# A minibinder on the helices and strand of a LysR family regulator

The binder covered two neighbouring surfaces of a LysR family transcriptional regulator from Lactobacillus: a largely polar helical face, and an exposed strand running into a loop rich in aromatic residues.

Target sequence: MDLKPKRMITMEINKLKTFVELASTLSFSETAANLFINQSSVSKQIKSLERELNCELFIRSNRQVRMTEYAKILFPAAQKIIKLNDQALSDLRNCIQDRYDKIIIGVLPIFWNYSFFDQISSFKR

Starting binder, 93 residues: SLSPEQEEFFRSRGMEVYEATVSEFREFLESLPNPEIARRPFSDLSGEQQNRLIFNFLRWNEARRLGVPASSFPSASSALISEFRYHIKRVNQ

This is the structural model for those sequences.
């Protein structure tokens, strides 16, 4: 009996986005909240990606989630793929003439996280 | 640019101002793995979901403008979101 034929390896952009977010938070629940999907969907997308790549990307041990060495290899590439995807879509949208109404967002810096908001250069001080 | 009244509104509340466009916000919503979020009225979201959406939009959009990955900025956590405060206003040009 021959081995099963190889599956075509695809890295769907949404699975990569979920991977990068989980790598950043190391929390399935925070990842789900940040992506506005339920936690079971996060788990399913990660398992699907691991299956397609034939490697584990995360290790779950008692209260902790950690990246594997495979995830550390994938992470910088996934970031670049997501960035290029977002840029390509933005470039196409800019060619399609839309009305560009402004949104003004005022942010009240919280004491604990003041230094974080200083990193956002587009804020008017 | 802001009118004097708009500037005073935000200044009197101790707020720092971020200017964006409806198109940028729509792009962010469409970039999420759950595209259904773009179809729900913002007012139907819980306060936590609203805070996360605005915080994550600021993070995503600033990263995009700087040409860096959004993961260069800290991800939102429940603790950070519980203290996040904002006002949003749409301004026609």
């Amino acid at each position: 009996m021959d081995l099963k034929p190889k599956r075509m390896i695809t890295m769907e952009i949404n699975k990569l986005k979920t991977f990068v977010e989980l790598a950043s938070t190391l929390s399935f629940s925070e990842t789900a909240a940040n992506l506005f999907i339920n936690q079971s969907s996060v788990s399913k997308q990660i398992k699907s990606l691991e299956r397609e790549l034939n490697c584990e990307l995360f290790i779950r041990s008692n209260r902790q989630v950690r990246m594997t060495e495979y995830a550390k290899i994938l992470f910088p590439a996934a970031q670049k793929i997501i960035k290029l995807n977002d840029q390509a879509l933005s470039d196409l949208r800019n060619c399609i003439q839309d009305r560009y109404d402004k949104i003004i967002i005022g942010v009240l810096p919280i004491f604990w996280n003041y230094s974080f908001f200083d990193q956002i250069s587009s804020f008017k001080r | 640019s802001l009118s004097p009244e708009q500037e005073e509104f935000f200044r009197s509340r101790g707020m720092e101002v971020y200017e964006a466009t409806v198109s940028e916000f729509r792009e962010f919503l469409e970039s999420l793995p759950n595209p259904e979020i773009a179809r729900r009225p913002f007012s139907d979201l819980s306060g936590e979901q609203q805070n996360r959406l605005i915080f994550n939009f600021l993070r995503w959009n600033e990263a995009r403008r700087l040409g860096v990955p959004a993961s260069s900025f800290p991800s939102a956590s429940s603790a950070l979101i519980s203290e996040f405060r904002y006002h949003i206003k749409r301004v026609n040009q």

Every structure was computed and every binding outcome inferred from those models, with nothing measured. Each round mutated the reference, meaning the best design so far, and was compared with it.

## The central helix and first strand

Round 1. Binding after L53V was predicted to be about the same. In the binder's central helix, both leucine and the shorter valine rested against target F36, suggesting that either hydrophobic side chain sufficed. The reference kept leucine.

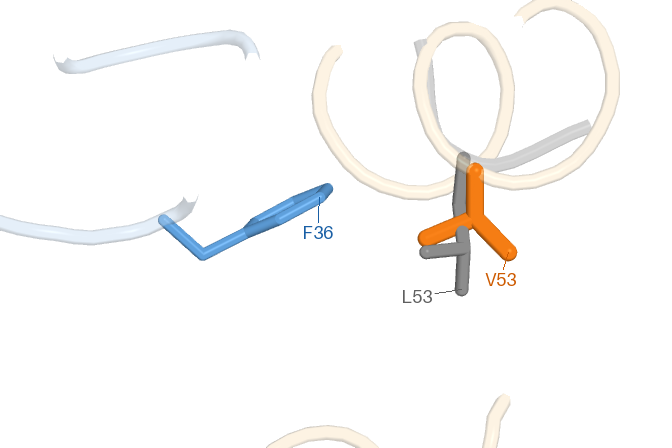
L53V beside target F36, with the old side chain gray, the new one orange and target residues blue. In every panel, a dashed line is a polar contact in that particular model; only those that persist from model to model count as bonds in the text.

Round 2. The computed binding call for E19I with F55L was no change. On the binder's first strand, E19 had touched target I104 and formed a salt bridge with target K124, whereas isoleucine only grazed target K102 and I103. In the central helix, L55 preserved phenylalanine's contacts with target F116 and F117. Neither mutation was tested alone or kept.

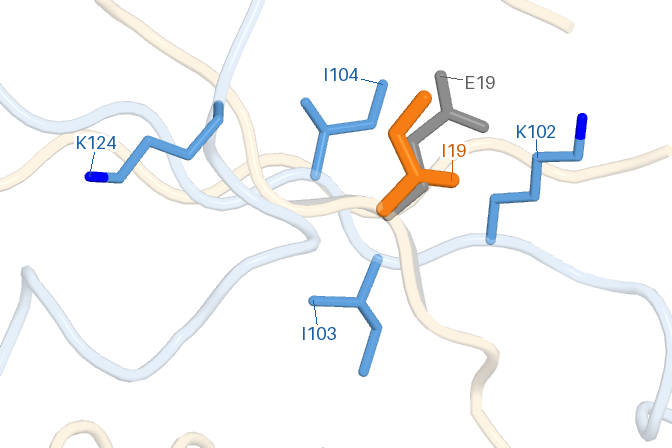
E19I with target K102, I103, I104 and K124.

## The long loop and central helix

Round 3. The modelled interaction with the target benefited from P69Y. Proline, in the binder's long loop after the central helix, had reached only target Q79. Tyrosine also lay against target K80 and K83, and its broad ring probably suited the long aliphatic stems of these lysines. Although binder E16 and V17 lost contacts with target R125 and K124, this variant became the reference.

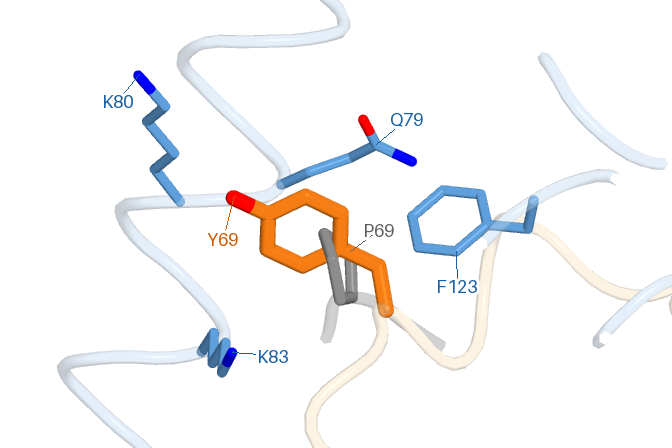
P69Y with target Q79, K80, K83 and F123.

Round 4. The variant combining Y69E and A76R was predicted to bind less tightly than the reference. Glutamate touched target Q79 and I82 but gave up both lysines, despite its complementary charge. Further along the binder loop, A76 had made a backbone hydrogen bond to target N34, while arginine only brushed target E30, W112, S115 and F116. Either mutation could have contributed, and both were dropped.

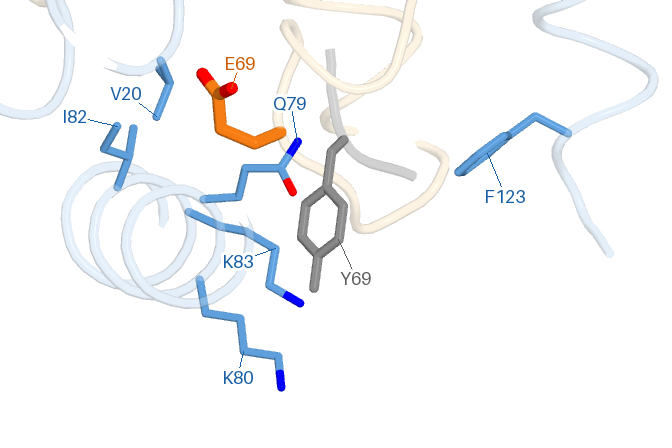
Y69E with target V20, Q79, K80, I82, K83 and F123.

Round 5. The Q49N and L66N variant bound the target worse in the prediction. Both positions lay in the binder's central helix. N49 still met target F36, as glutamine had, but N66 lost leucine's contact with target I120 and only skimmed target S121. Losing that hydrophobic contact was a plausible cause, though the pairing left it unproven. Neither was retained.

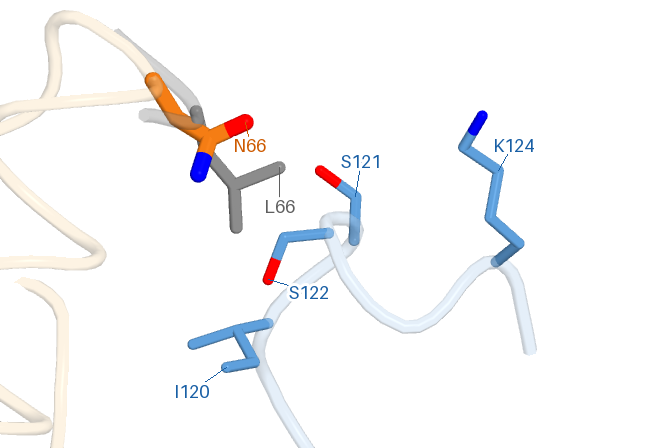
L66N with target I120, S121, S122 and K124.

Round 6. Predicted binding after A76R alone was far weaker. The loop's backbone hydrogen bond to target N34 disappeared, and arginine found no lasting partner. Binder R59 also lost its salt bridge to target E21, and binder W60 its hydrogen bond to target D86. A bulky, charged residue seemed to unsettle the fit in both variants carrying it, though the contacts did not explain why it fared worse without Y69E. Alanine stayed.

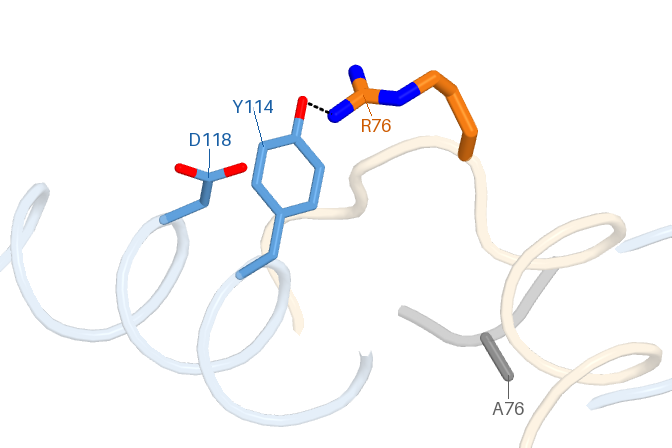
A76R with target Y114 and D118, the old binder laid onto the new pose.

## Along the target's strand

Round 7. The computed binding call for G14A was a large loss. Glycine, in the loop before the binder's first strand, had only lightly approached target V107, L108 and P109. The variant could not be placed reliably, and such faint contacts did not explain why. The turn may have needed backbone angles that glycine adopts more easily than alanine. Glycine was kept.

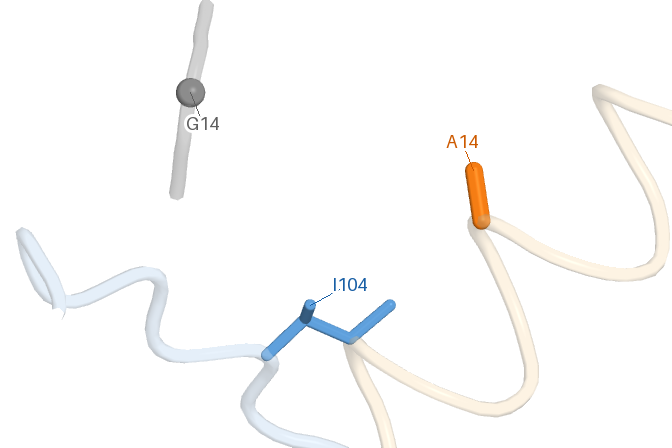
G14A with target I104, the variant laid onto the earlier design's pose.

Round 8. The predicted interaction suffered badly with Y18N. On the binder's first strand, tyrosine had paired its backbone with target I105 and set its side chain against target V107 and F117. No dependable complex emerged with asparagine. Small, polar and poorly suited to strands, it probably could not replace the ring on this hydrophobic patch, and it was discarded.

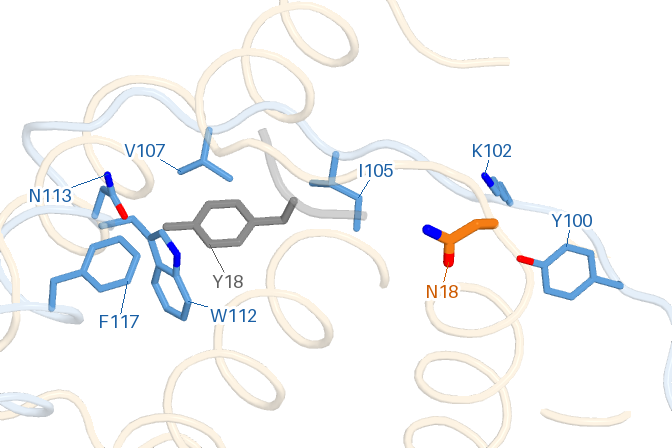
Y18N with target Y100, K102, I105, V107, W112, N113 and F117, the variant laid onto the earlier design's pose.

Round 9. The A20D variant was expected to bind far less tightly than the reference. Binder A20 had continued the strand pairing through a backbone hydrogen bond with target I103; with aspartate, the binding arrangement became uncertain. A charge beside the hydrophobic isoleucine, together with aspartate's low preference for strands, may have disrupted the pairing. Alanine remained.

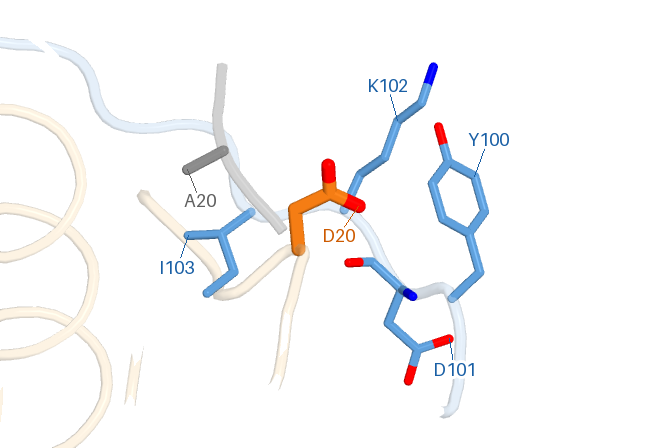
A20D with target Y100, D101, K102 and I103, the variant laid onto the earlier design's pose.

## Around the helical face

Round 10. The R26K variant was predicted to bind about as well. In the binder's second helix, arginine had bridged to target D98 in the starting model but had no persistent partner in the reference. Lysine had none either, so this exchange of positive side chains apparently mattered little. It was not adopted.

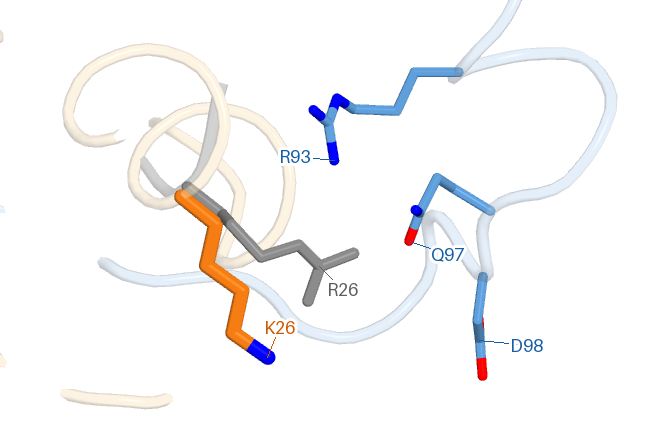
R26K with target R93, Q97 and D98.

Round 11. Modelled binding after S78D was weaker. In the binder's short helix after the long loop, serine had hydrogen-bonded to target E30 through both backbone and side chain. Aspartate kept the backbone bond but put a negative charge beside that glutamate, and the salt bridge from binder R52 to target E30 vanished. Repulsion was the likely cause, and serine stayed.

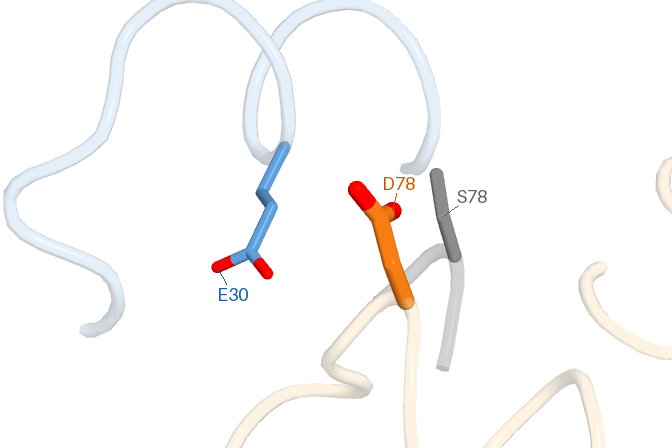
S78D beside target E30.

Round 12. The predicted binding call for R52N was a heavy loss. From the binder's central helix, arginine had formed a salt bridge with target E30, leaned on target A33 and hydrogen-bonded to target N34. The asparagine variant yielded no trustworthy placement, presumably because it lacked the reach and charge to tie those residues together. Arginine was retained.

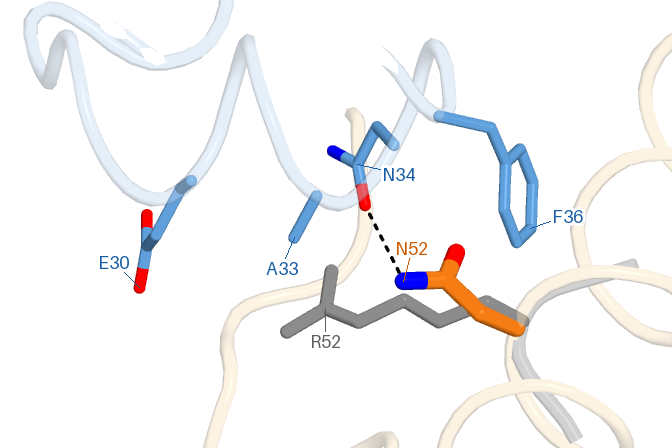
R52N with target E30, A33, N34 and F36.

Round 13. The computed interaction was essentially unaffected by S72H. Serine in the binder's long loop had only glancing contact with target Q79 and Q119, and histidine engaged nothing consistently. The position appeared peripheral, and the reference was unchanged.

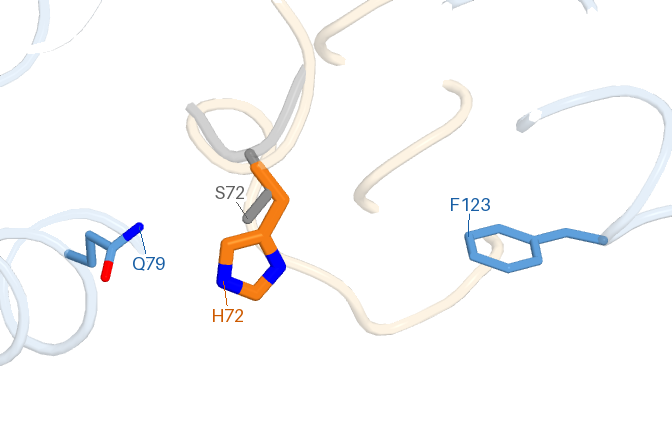
S72H with target Q79 and F123.

## The two ends of the paired strand

Round 14. The V22D variant was predicted to bind more tightly than the reference. At the start of the binder's second helix, aspartate kept valine's backbone hydrogen bond with target D101 and its contact with target I103, but brought a like charge close to D101. These local contacts did not explain the gain. Further away, binder E16 regained its salt bridge with target R125, and binder V17 its backbone bond with target K124. Aspartate often stabilizes the beginning of a helix, which may have helped. V22D joined P69Y in the reference.

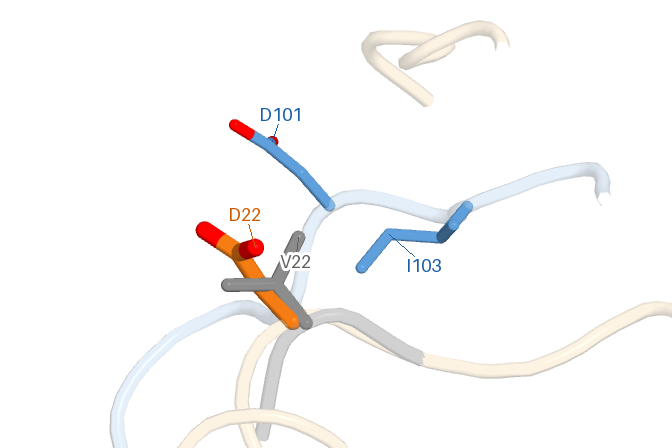
V22D with target D101 and I103.

Round 15. The variant with R13E and S23N bound the target better in the model. Position 13, in the binder's first helix, hardly reached target L108 with either charge. In the second helix, N23 kept serine's contact with target Y100 and added a hydrogen bond to target N94, plausibly through its longer reach. Binder E7 also gained a salt bridge with target K124, and binder R85 a contact with target F111. Credit could not be divided between the mutations, and both entered the reference.

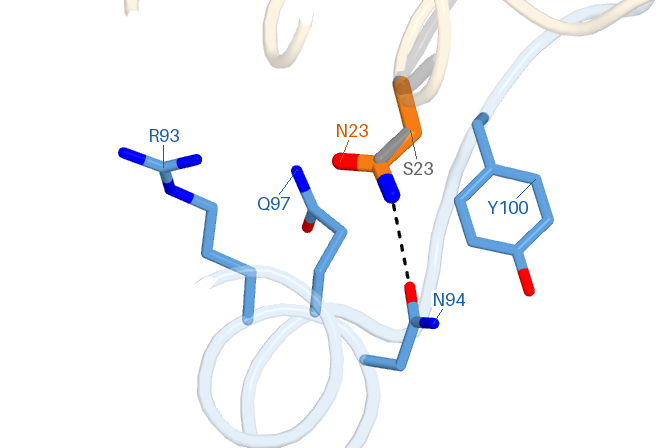
S23N with target R93, N94, Q97 and Y100.

Round 16. Predicted binding after E16V with R64L was far weaker. On the binder's first strand, E16 had paired its backbone with target V107 and lain against target W112 and R125. R64, in the central helix, had scarcely met target S90. The variant had no reliable bound arrangement. E16's closer involvement made it the likelier cause, but neither mutation was isolated, and both were rejected.

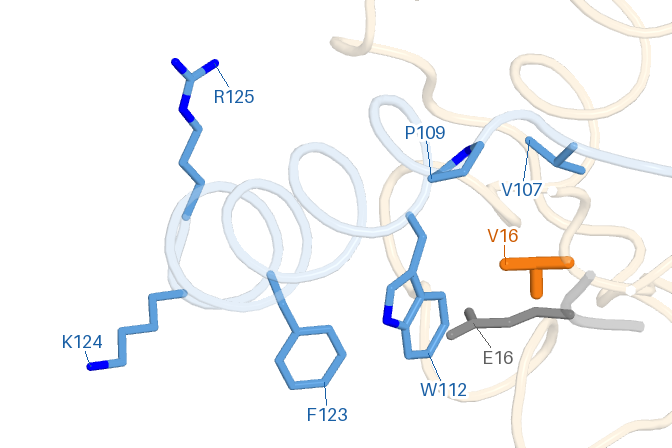
E16V with target V107, P109, W112, F123, K124 and R125.

## What this target wants from a binder

The best design came from round 15 and carried R13E, V22D, S23N and P69Y. It was predicted to bind far better than the starting binder, with a confidently modelled interface.

Final sequence: SLSPEQEEFFRSEGMEVYEATDNEFREFLESLPNPEIARRPFSDLSGEQQNRLIFNFLRWNEARRLGVYASSFPSASSALISEFRYHIKRVNQ

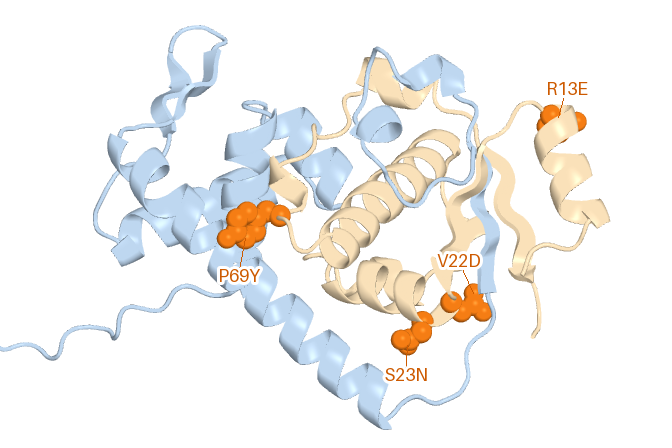
The whole final complex, with the target pale blue, the binder pale orange and side chains that differ from the start as orange spheres.

The predictions favored a binder that paired its backbone along target D101 to L108, using binder residues 16 to 22 and 85 to 91. There they preferred glycine at binder position 14, an aromatic side chain at 18 and a small, uncharged one at 20. Aspartate at 22 was favored, as were E13 and N23 together.

On the helical face, the models favored a long, positive side chain at binder position 52 and a neutral hydrogen-bond donor at 78, both serving target E30. They also preferred a small residue at 76 and tyrosine at 69, against target Q79, K80 and K83. Hydrophobic residues at binder positions 53 and 55 covered target F36, F116 and F117 with apparent latitude in size, while positions 26 and 72 tolerated the changes tried.

The predictions argued against bulk at binder position 76, negative charge at 20 or 78, a short polar residue at 18 or 52, and even alanine at 14. On the weaker evidence of paired mutations, they also favored keeping binder E16 and L66.